The target is the DNA primase/polymerase bifunctional N-terminal domain-containing protein from Streptomyces, possibly just one domain of it.

Target sequence: MMSDPERGPGPQPPRWMPTGDESDLRPVGEWWDVIRTVEVIGLRAIDLLEEAGCQVGPVILHPESLEPRLYFLVPAGASSNWNEPDTVALGRTCHIVVPPITKTSPPGLHWRKPPSAPRVLSEREPLRRAIAKARRERRGRSPGSSRNGFH

Starting minibinder sequence: MKELFEKVKKNPELDKEIKKAAKKNGIDPEKLIMLMAFFMMALSKDPKDRKYGVKQLINLEDAESAKNYHKEGIPNLLSPKSSREFKELLFKQ

Predicted starting complex, target first:
Amino acid sequence: MMSDPERGPGPQPPRWMPTGDESDLRPVGEWWDVIRTVEVIGLRAIDLLEEAGCQVGPVILHPESLEPRLYFLVPAGASSNWNEPDTVALGRTCHIVVPPITKTSPPGLHWRKPPSAPRVLSEREPLRRAIAKARRERRGRSPGSSRNGFH
Amino acid sequence: MKELFEKVKKNPELDKEIKKAAKKNGIDPEKLIMLMAFFMMALSKDPKDRKYGVKQLINLEDAESAKNYHKEGIPNLLSPKSSREFKELLFKQ
């Protein structure tokens, strides 16, 4: 069995998932909001969430951008009053490009963390805390050492 | 795209609204025109327009205009009348 669980006989893929093999534009705020981070911070936040036993929802990466970023899908409304530095919170009125479910590797826009179930999203406060901790770790890092290991 | 820029300049009310929105958002008016055009193509029912528009929007996320694309919500930048006129210029050339 090579398909992911979302493609099995379950209730259906999410309505917002592109249906073909091309990326597509989706509104923010209807099914989820989005928190955008720079890649290094977002990758560390994922590690921190997983170490804490917190669920990690879908994450999109565009590796060819001038500065690669991670886009975390969070519950709709979670962008309201978001105030974590060096992040961008996207809510209603915004749109993002969403890759097809099968695009899980570069090149191009892809799922760094694919959707594992239709309703699993990164929760606002655990994500915010993980981002804040990742940022504190980076500020305290010696400039003379190798860059934080992306391992 | 040059033809679209010229057609926008020939509509003074539309041109004025675009320049005002561009100034409010800190981006070049021609870049705003491109963002709006690609956004509208990405929402089009024509599959070729959708694919092209999406690809161009992805490419623009590498550019300065991507900084504002996600925050402002492109559909709300112009009045309903001007949005309609812009769409007509875009799809009826």

All structures and binding outcomes here are computed predictions, and none has been measured.

What happens with D62S, in the loop after the binder's fourth helix? The design is predicted to bind about as well as the starting sequence, which remains the parent sequence. The binder's Asp62 rests against the target's Ser65, whereas the smaller, uncharged serine hydrogen-bonds to the target's His62. The binder's Ile58 also loses its packing against that histidine, so the gain and the losses may roughly cancel.

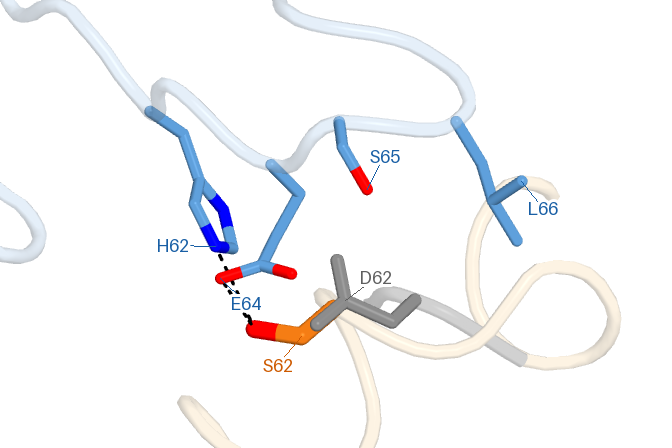
D62S is shown near the target's His62 and Ser65, with the old side chain in gray, the new one in orange and target residues in blue. Throughout, dashed lines are the polar contacts of just the one model drawn; the text follows the consensus of the predictions, so the two can differ.

How does R50Q, in the binder's fourth helix, affect the design? Predicted binding is worse, and the replacement is dropped. Arg50 has no steady contact with the target, while glutamine forms a hydrogen bond to the target's Asp24. Elsewhere, the binder's His70 comes away from the target's Leu90. Because this part of the target carries the acidic Glu22 and Asp24, arginine may supply a longer-range attraction that a neutral hydrogen bond cannot replace.

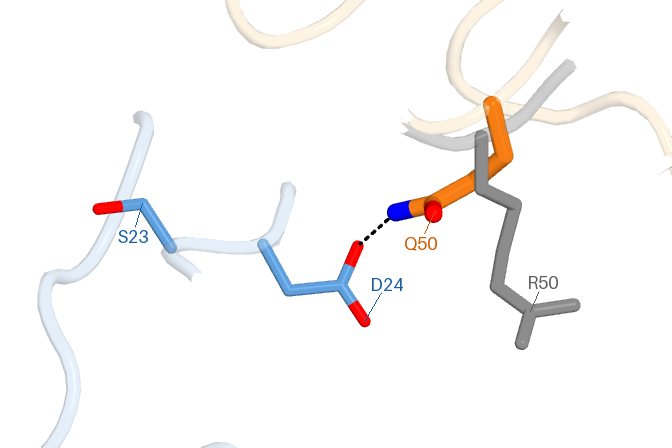
R50Q is shown with the target's Ser23 and Asp24.

What if the same position becomes acidic, with R50D? This design is predicted to bind far worse, so the parent sequence keeps its arginine. No reliable bound arrangement emerges, leaving no new contacts to examine. Aspartate puts a negative charge near the target's Asp24, and repulsion there would plausibly add to the cost of losing the positive charge.

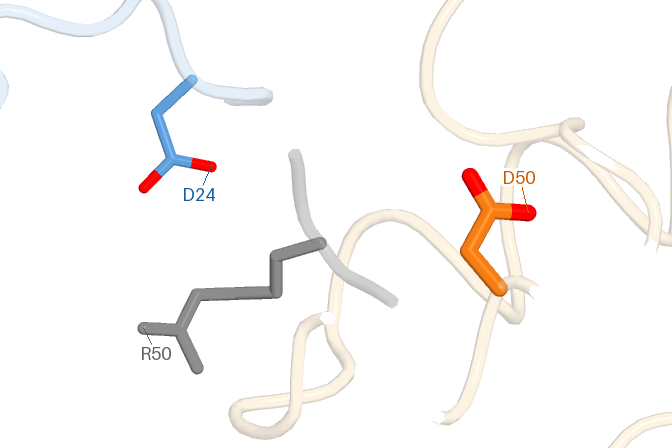
R50D is shown near the target's Asp24, with the variant laid onto the earlier design's pose.

Does an aromatic ring suit this position, as in R50Y? The design is expected to bind far worse and is set aside. Here too, the binder cannot be placed on the target with confidence. Tyrosine is large but uncharged, which suggests that size alone does not reproduce what arginine offers near the target's Asp24.

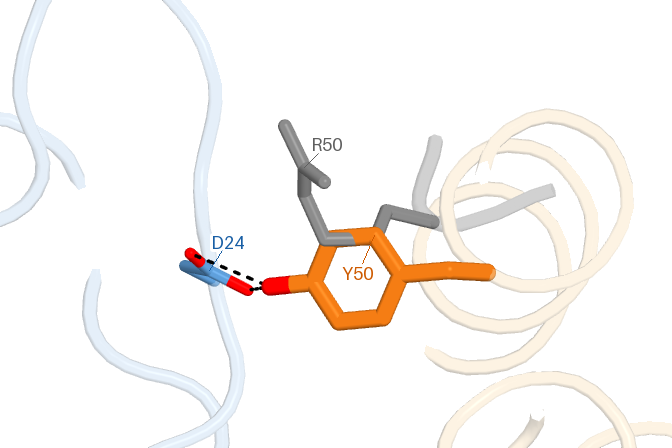
R50Y is shown beside the target's Asp24.

What does F39Y do in the binder's third helix? It is predicted to make binding worse, and Phe39 stays. Phenylalanine packs against the target's Leu25 and His95, and tyrosine keeps the same partners, so the contacts do not explain the decline. One possibility is that the added hydroxyl sits poorly in a largely nonpolar setting.

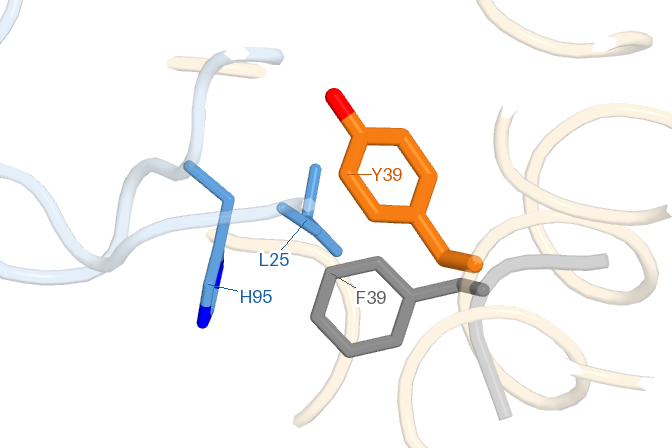
F39Y is shown with the target's Leu25 and His95.

How does a small side chain fare there, with F39S? Worse binding is predicted, leaving the parent sequence unchanged. Where phenylalanine lies against both Leu25 and His95 of the target, serine only grazes the leucine. A short polar group covers little of this surface, and the lost packing is a likely cause.

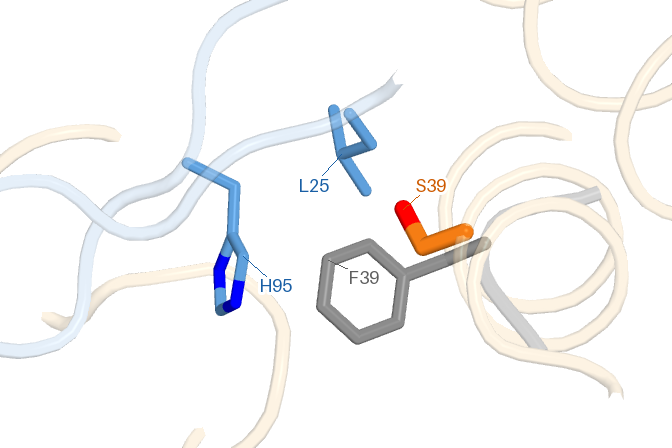
F39S is shown next to the target's Leu25 and His95.

What follows from P75I, in the loop after the binder's fifth helix? The design is predicted to bind far worse and is not kept. Pro75 only brushes the target's Thr93 and His95, yet with isoleucine there is no dependable model of the complex. Such light contacts do not account for so large a loss. Proline restricts the backbone, so its role may be to hold the loop in shape.

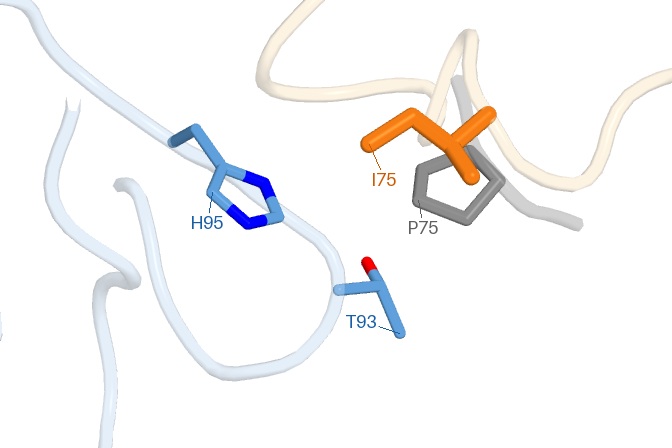
P75I is shown near the target's Thr93 and His95.

What is the effect of V54L, in the binder's fourth helix? Modelled binding becomes far worse, so valine is retained. Val54 nestles against the target's Ser23, Asp24 and Val97, whereas the leucine design finds no convincing bound position. Both side chains are hydrophobic, but leucine reaches farther from the backbone. The space probably fits valine closely enough that extra length pushes the surfaces apart.

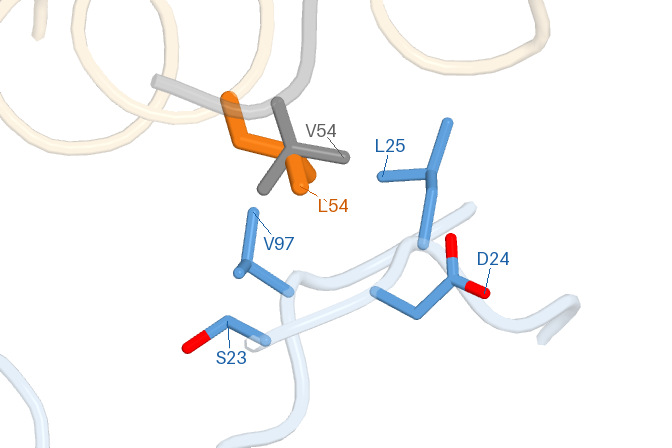
V54L is shown among the target's Ser23, Asp24, Leu25 and Val97.

How does E61Q, at the end of the binder's fourth helix, turn out? This design is predicted to bind better and becomes the parent sequence. Glu61 hydrogen-bonds to the target's Tyr71. Gln61 packs against the target's Tyr71 and Val97, its side chain hydrogen-bonds to the backbone of Val97, and its own backbone bonds to the target's Arg36 and Tyr71. Next door, the binder's Asp62 gains a hydrogen bond to the target's Ser65 and packing against Pro68 and Arg69. Glutamine has nearly the shape of glutamate, but it is neutral and can donate hydrogen bonds, which probably lets it settle closer to the target's strand.

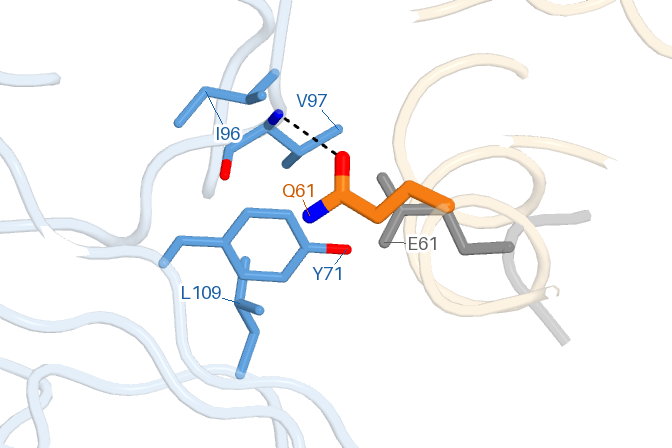
E61Q is shown with the target's Tyr71, Ile96, Val97 and Leu109.

With Gln61 in place, what does D62E do to the binder? It is predicted to bind far worse, and the replacement is discarded. Asp62 now hydrogen-bonds to the target's Ser65 and Tyr71 and packs against Ser65, Pro68 and Arg69, but glutamate makes only glancing contact with the target's His62. The whole binder shifts. Its Gln61 leaves the target's Arg36 and Tyr71 for Ser65, and the backbone of its Ile58 bonds to the target's His62. Since the charge is unchanged, the extra methylene group seems to be more than this closely fitted loop can accommodate.

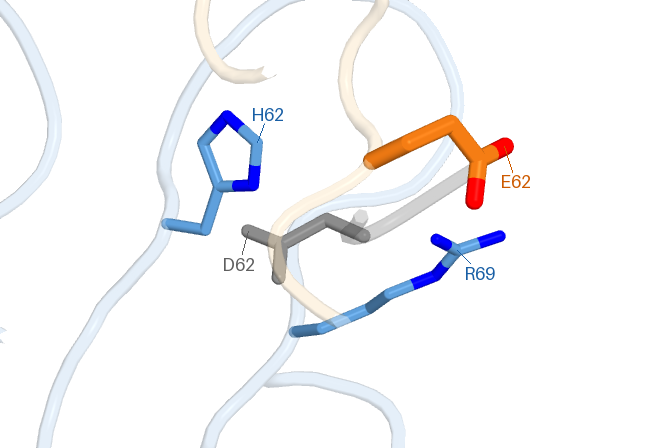
D62E is shown with the target's His62 and Arg69, with the old binder laid onto the new pose.

What does R50Y do in the parent sequence that carries Gln61? The design is expected to bind worse, and Arg50 stays. Arginine and tyrosine each touch the target's Asp24 only faintly, so direct contacts do not distinguish them. The loss is milder than before, perhaps because the interface around the binder's Gln61 helps hold the complex together. Its direction again fits a preference for positive charge here.

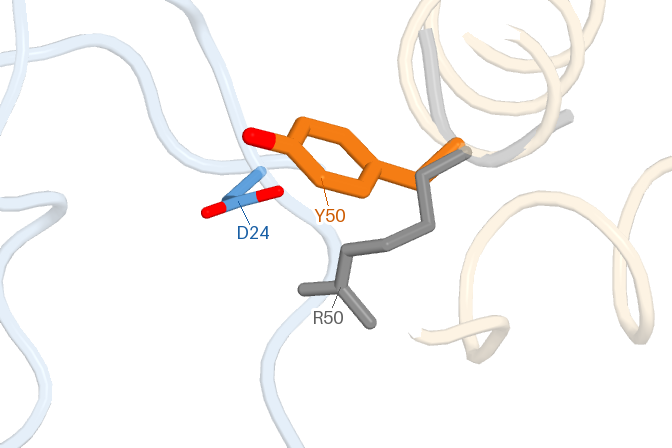
R50Y is shown next to the target's Asp24.

Where does I58S, in the binder's fourth helix, lead? The prediction is for far worse binding, so the parent sequence keeps isoleucine. Ile58 packs against the target's His62, Val97 and Leu109. Ser58 still touches Val97 and Leu109, but exchanges the packing on His62 for a hydrogen bond from its own backbone. The binder's Asp62 also loses its bond to the target's Ser65 and its contact with Pro68. Serine probably fills this hydrophobic patch too poorly to support the neighboring loop.

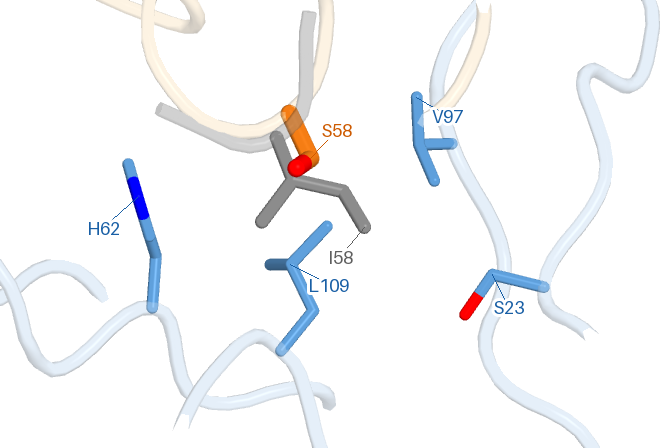
I58S is shown with the target's His62, Val97 and Leu109.

What comes of A42I, in the binder's third helix? This design is predicted to bind far worse and is not carried forward. Ala42 sits against the target's Leu25, and with isoleucine the complex can no longer be modelled with confidence. The binder's Phe39, Leu43 and Leu57 also gather around that leucine, so there is probably little room for a bulky, branched side chain, however hydrophobic.

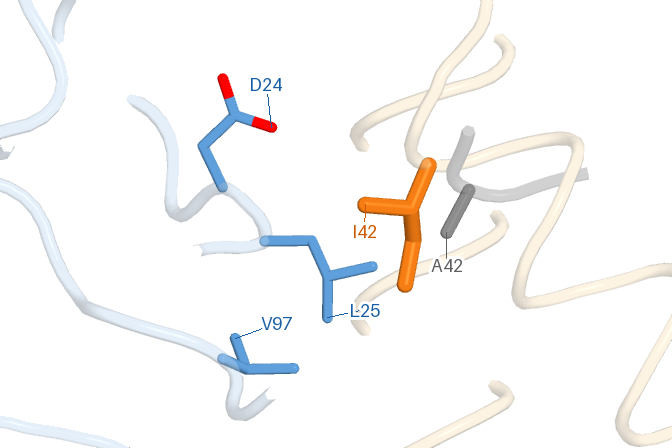
A42I is shown near the target's Asp24, Leu25 and Val97.

How does H70Q, in the binder's fifth helix, change things? Better binding is predicted, and this design, carrying E61Q/H70Q, becomes the parent sequence. His70 packs against the target's Leu90, whereas Gln70 hydrogen-bonds to the target's Arg36. The binder's Pro75 also settles against the target's His95. Glutamine's flexible side chain ends in an amide whose oxygen is a good acceptor for arginine, and that bond, together with the added proline packing, appears to outweigh the lost leucine contact.

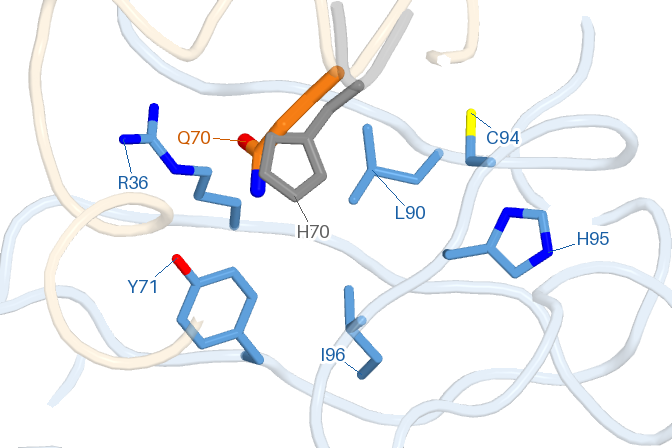
H70Q is shown with the target's Arg36, Tyr71, Leu90 and His95.

What happens when the binder's third helix takes F39P? Predicted binding is far worse, and phenylalanine is kept. Phe39 packs against the target's Leu25 and His95, while the proline design yields no trustworthy bound structure. Proline removes the aromatic ring and lacks the backbone hydrogen that a helix needs. It may therefore distort the helix that also presents Ala42 and Leu43 to the target.

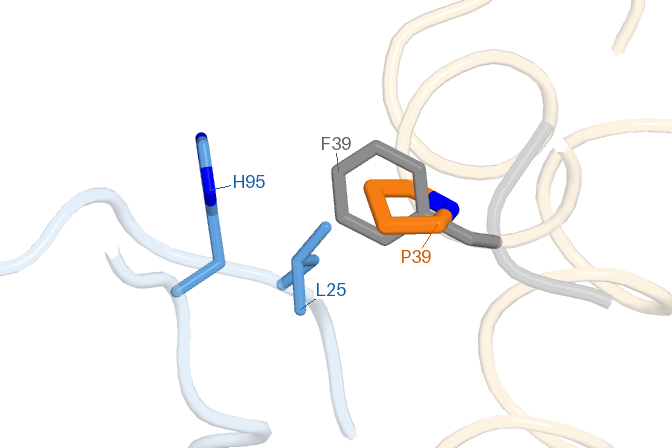
F39P is shown beside the target's Leu25 and His95.

How does the design respond to I58E in the binder's fourth helix? It is predicted to bind worse, so Ile58 remains. Like serine, glutamate keeps contact with the target's Val97 and Leu109 but replaces the packing on His62 with a backbone hydrogen bond. The binder's Asp62 now bonds to the backbone of the target's Arg69 instead of using its own backbone, and the binder's Gln70 gains contact with the target's Leu90. Glutamate's longer carbon chain may preserve some hydrophobic cover, but its charged tip is probably a poor match for this patch.

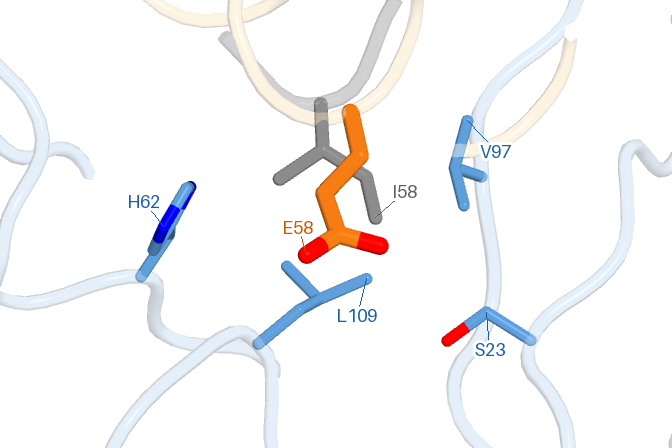
I58E is shown with the target's His62, Val97 and Leu109.

What is the result of Q61H, at the end of the binder's fourth helix? Binding is expected to be far worse, and the parent sequence keeps Gln61. Histidine packs against the target's His62 and Arg69 and hydrogen-bonds to Arg69 and Tyr71, but gives up glutamine's contacts with Val97 and Arg36. The binder's Ile58 loses the target's Leu109, and its Asp62 trades bonds to the target's Ser65 and Arg69 for one to His62. The rigid ring apparently cannot reach the target's strand as the amide does, and its neighbors rearrange as a result.

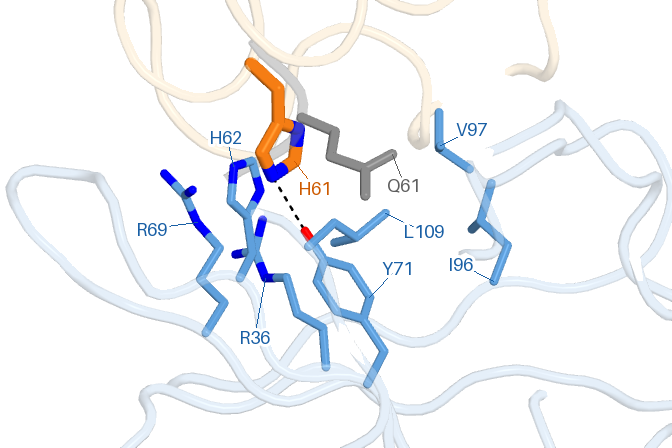
Q61H is shown with the target's Arg36, His62, Arg69, Tyr71 and Val97.

The best design overall carries E61Q/H70Q. It has a confidently modelled interface and is predicted to bind far better than the starting sequence.

Final minibinder sequence: MKELFEKVKKNPELDKEIKKAAKKNGIDPEKLIMLMAFFMMALSKDPKDRKYGVKQLINLQDAESAKNYQKEGIPNLLSPKSSREFKELLFKQ

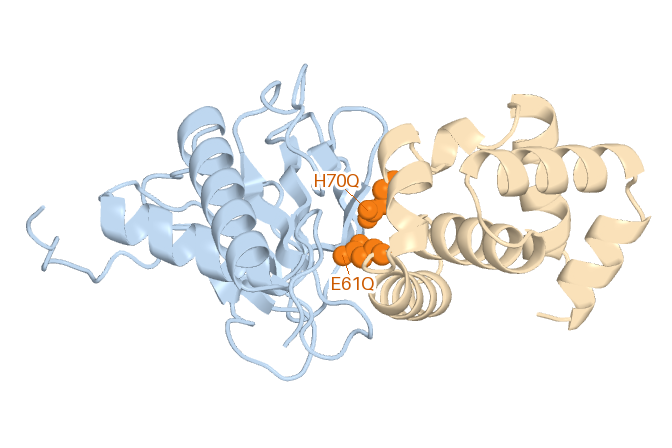
The final complex is shown with the target in pale blue, the binder in pale orange and the side chains that differ from the start as orange spheres.

Against this target, the predictions favor a closely fitted hydrophobic surface beside a network of hydrogen bonds. The binder's Phe39, Ala42, Leu43 and Leu57 surround the target's Leu25, with a nonpolar aromatic ring preferred at 39 and a small side chain at 42. The binder's Val54 suits the space by the target's Ser23 and Asp24, and its Ile58 covers the target's His62, Val97 and Leu109.

On the polar side, the predictions favor neutral amides at binder positions 61 and 70, the first reaching the backbone of the target's Val97 and the second its Arg36. The binder's short Asp62 fits the target's loop from Ser65 to Arg69. Salt bridges join the binder's Lys51 to the target's Glu22 and the binder's Glu64 to the target's Arg69, though neither is tested by replacement. The binder's Arg50 and Pro75 appear worth keeping despite their modest contacts. The changes to avoid in the binder are extra bulk at 42 or 54, a longer acid at 62, histidine at 61, polar side chains at 39 or 58, proline at 39, and loss of the positive charge at 50.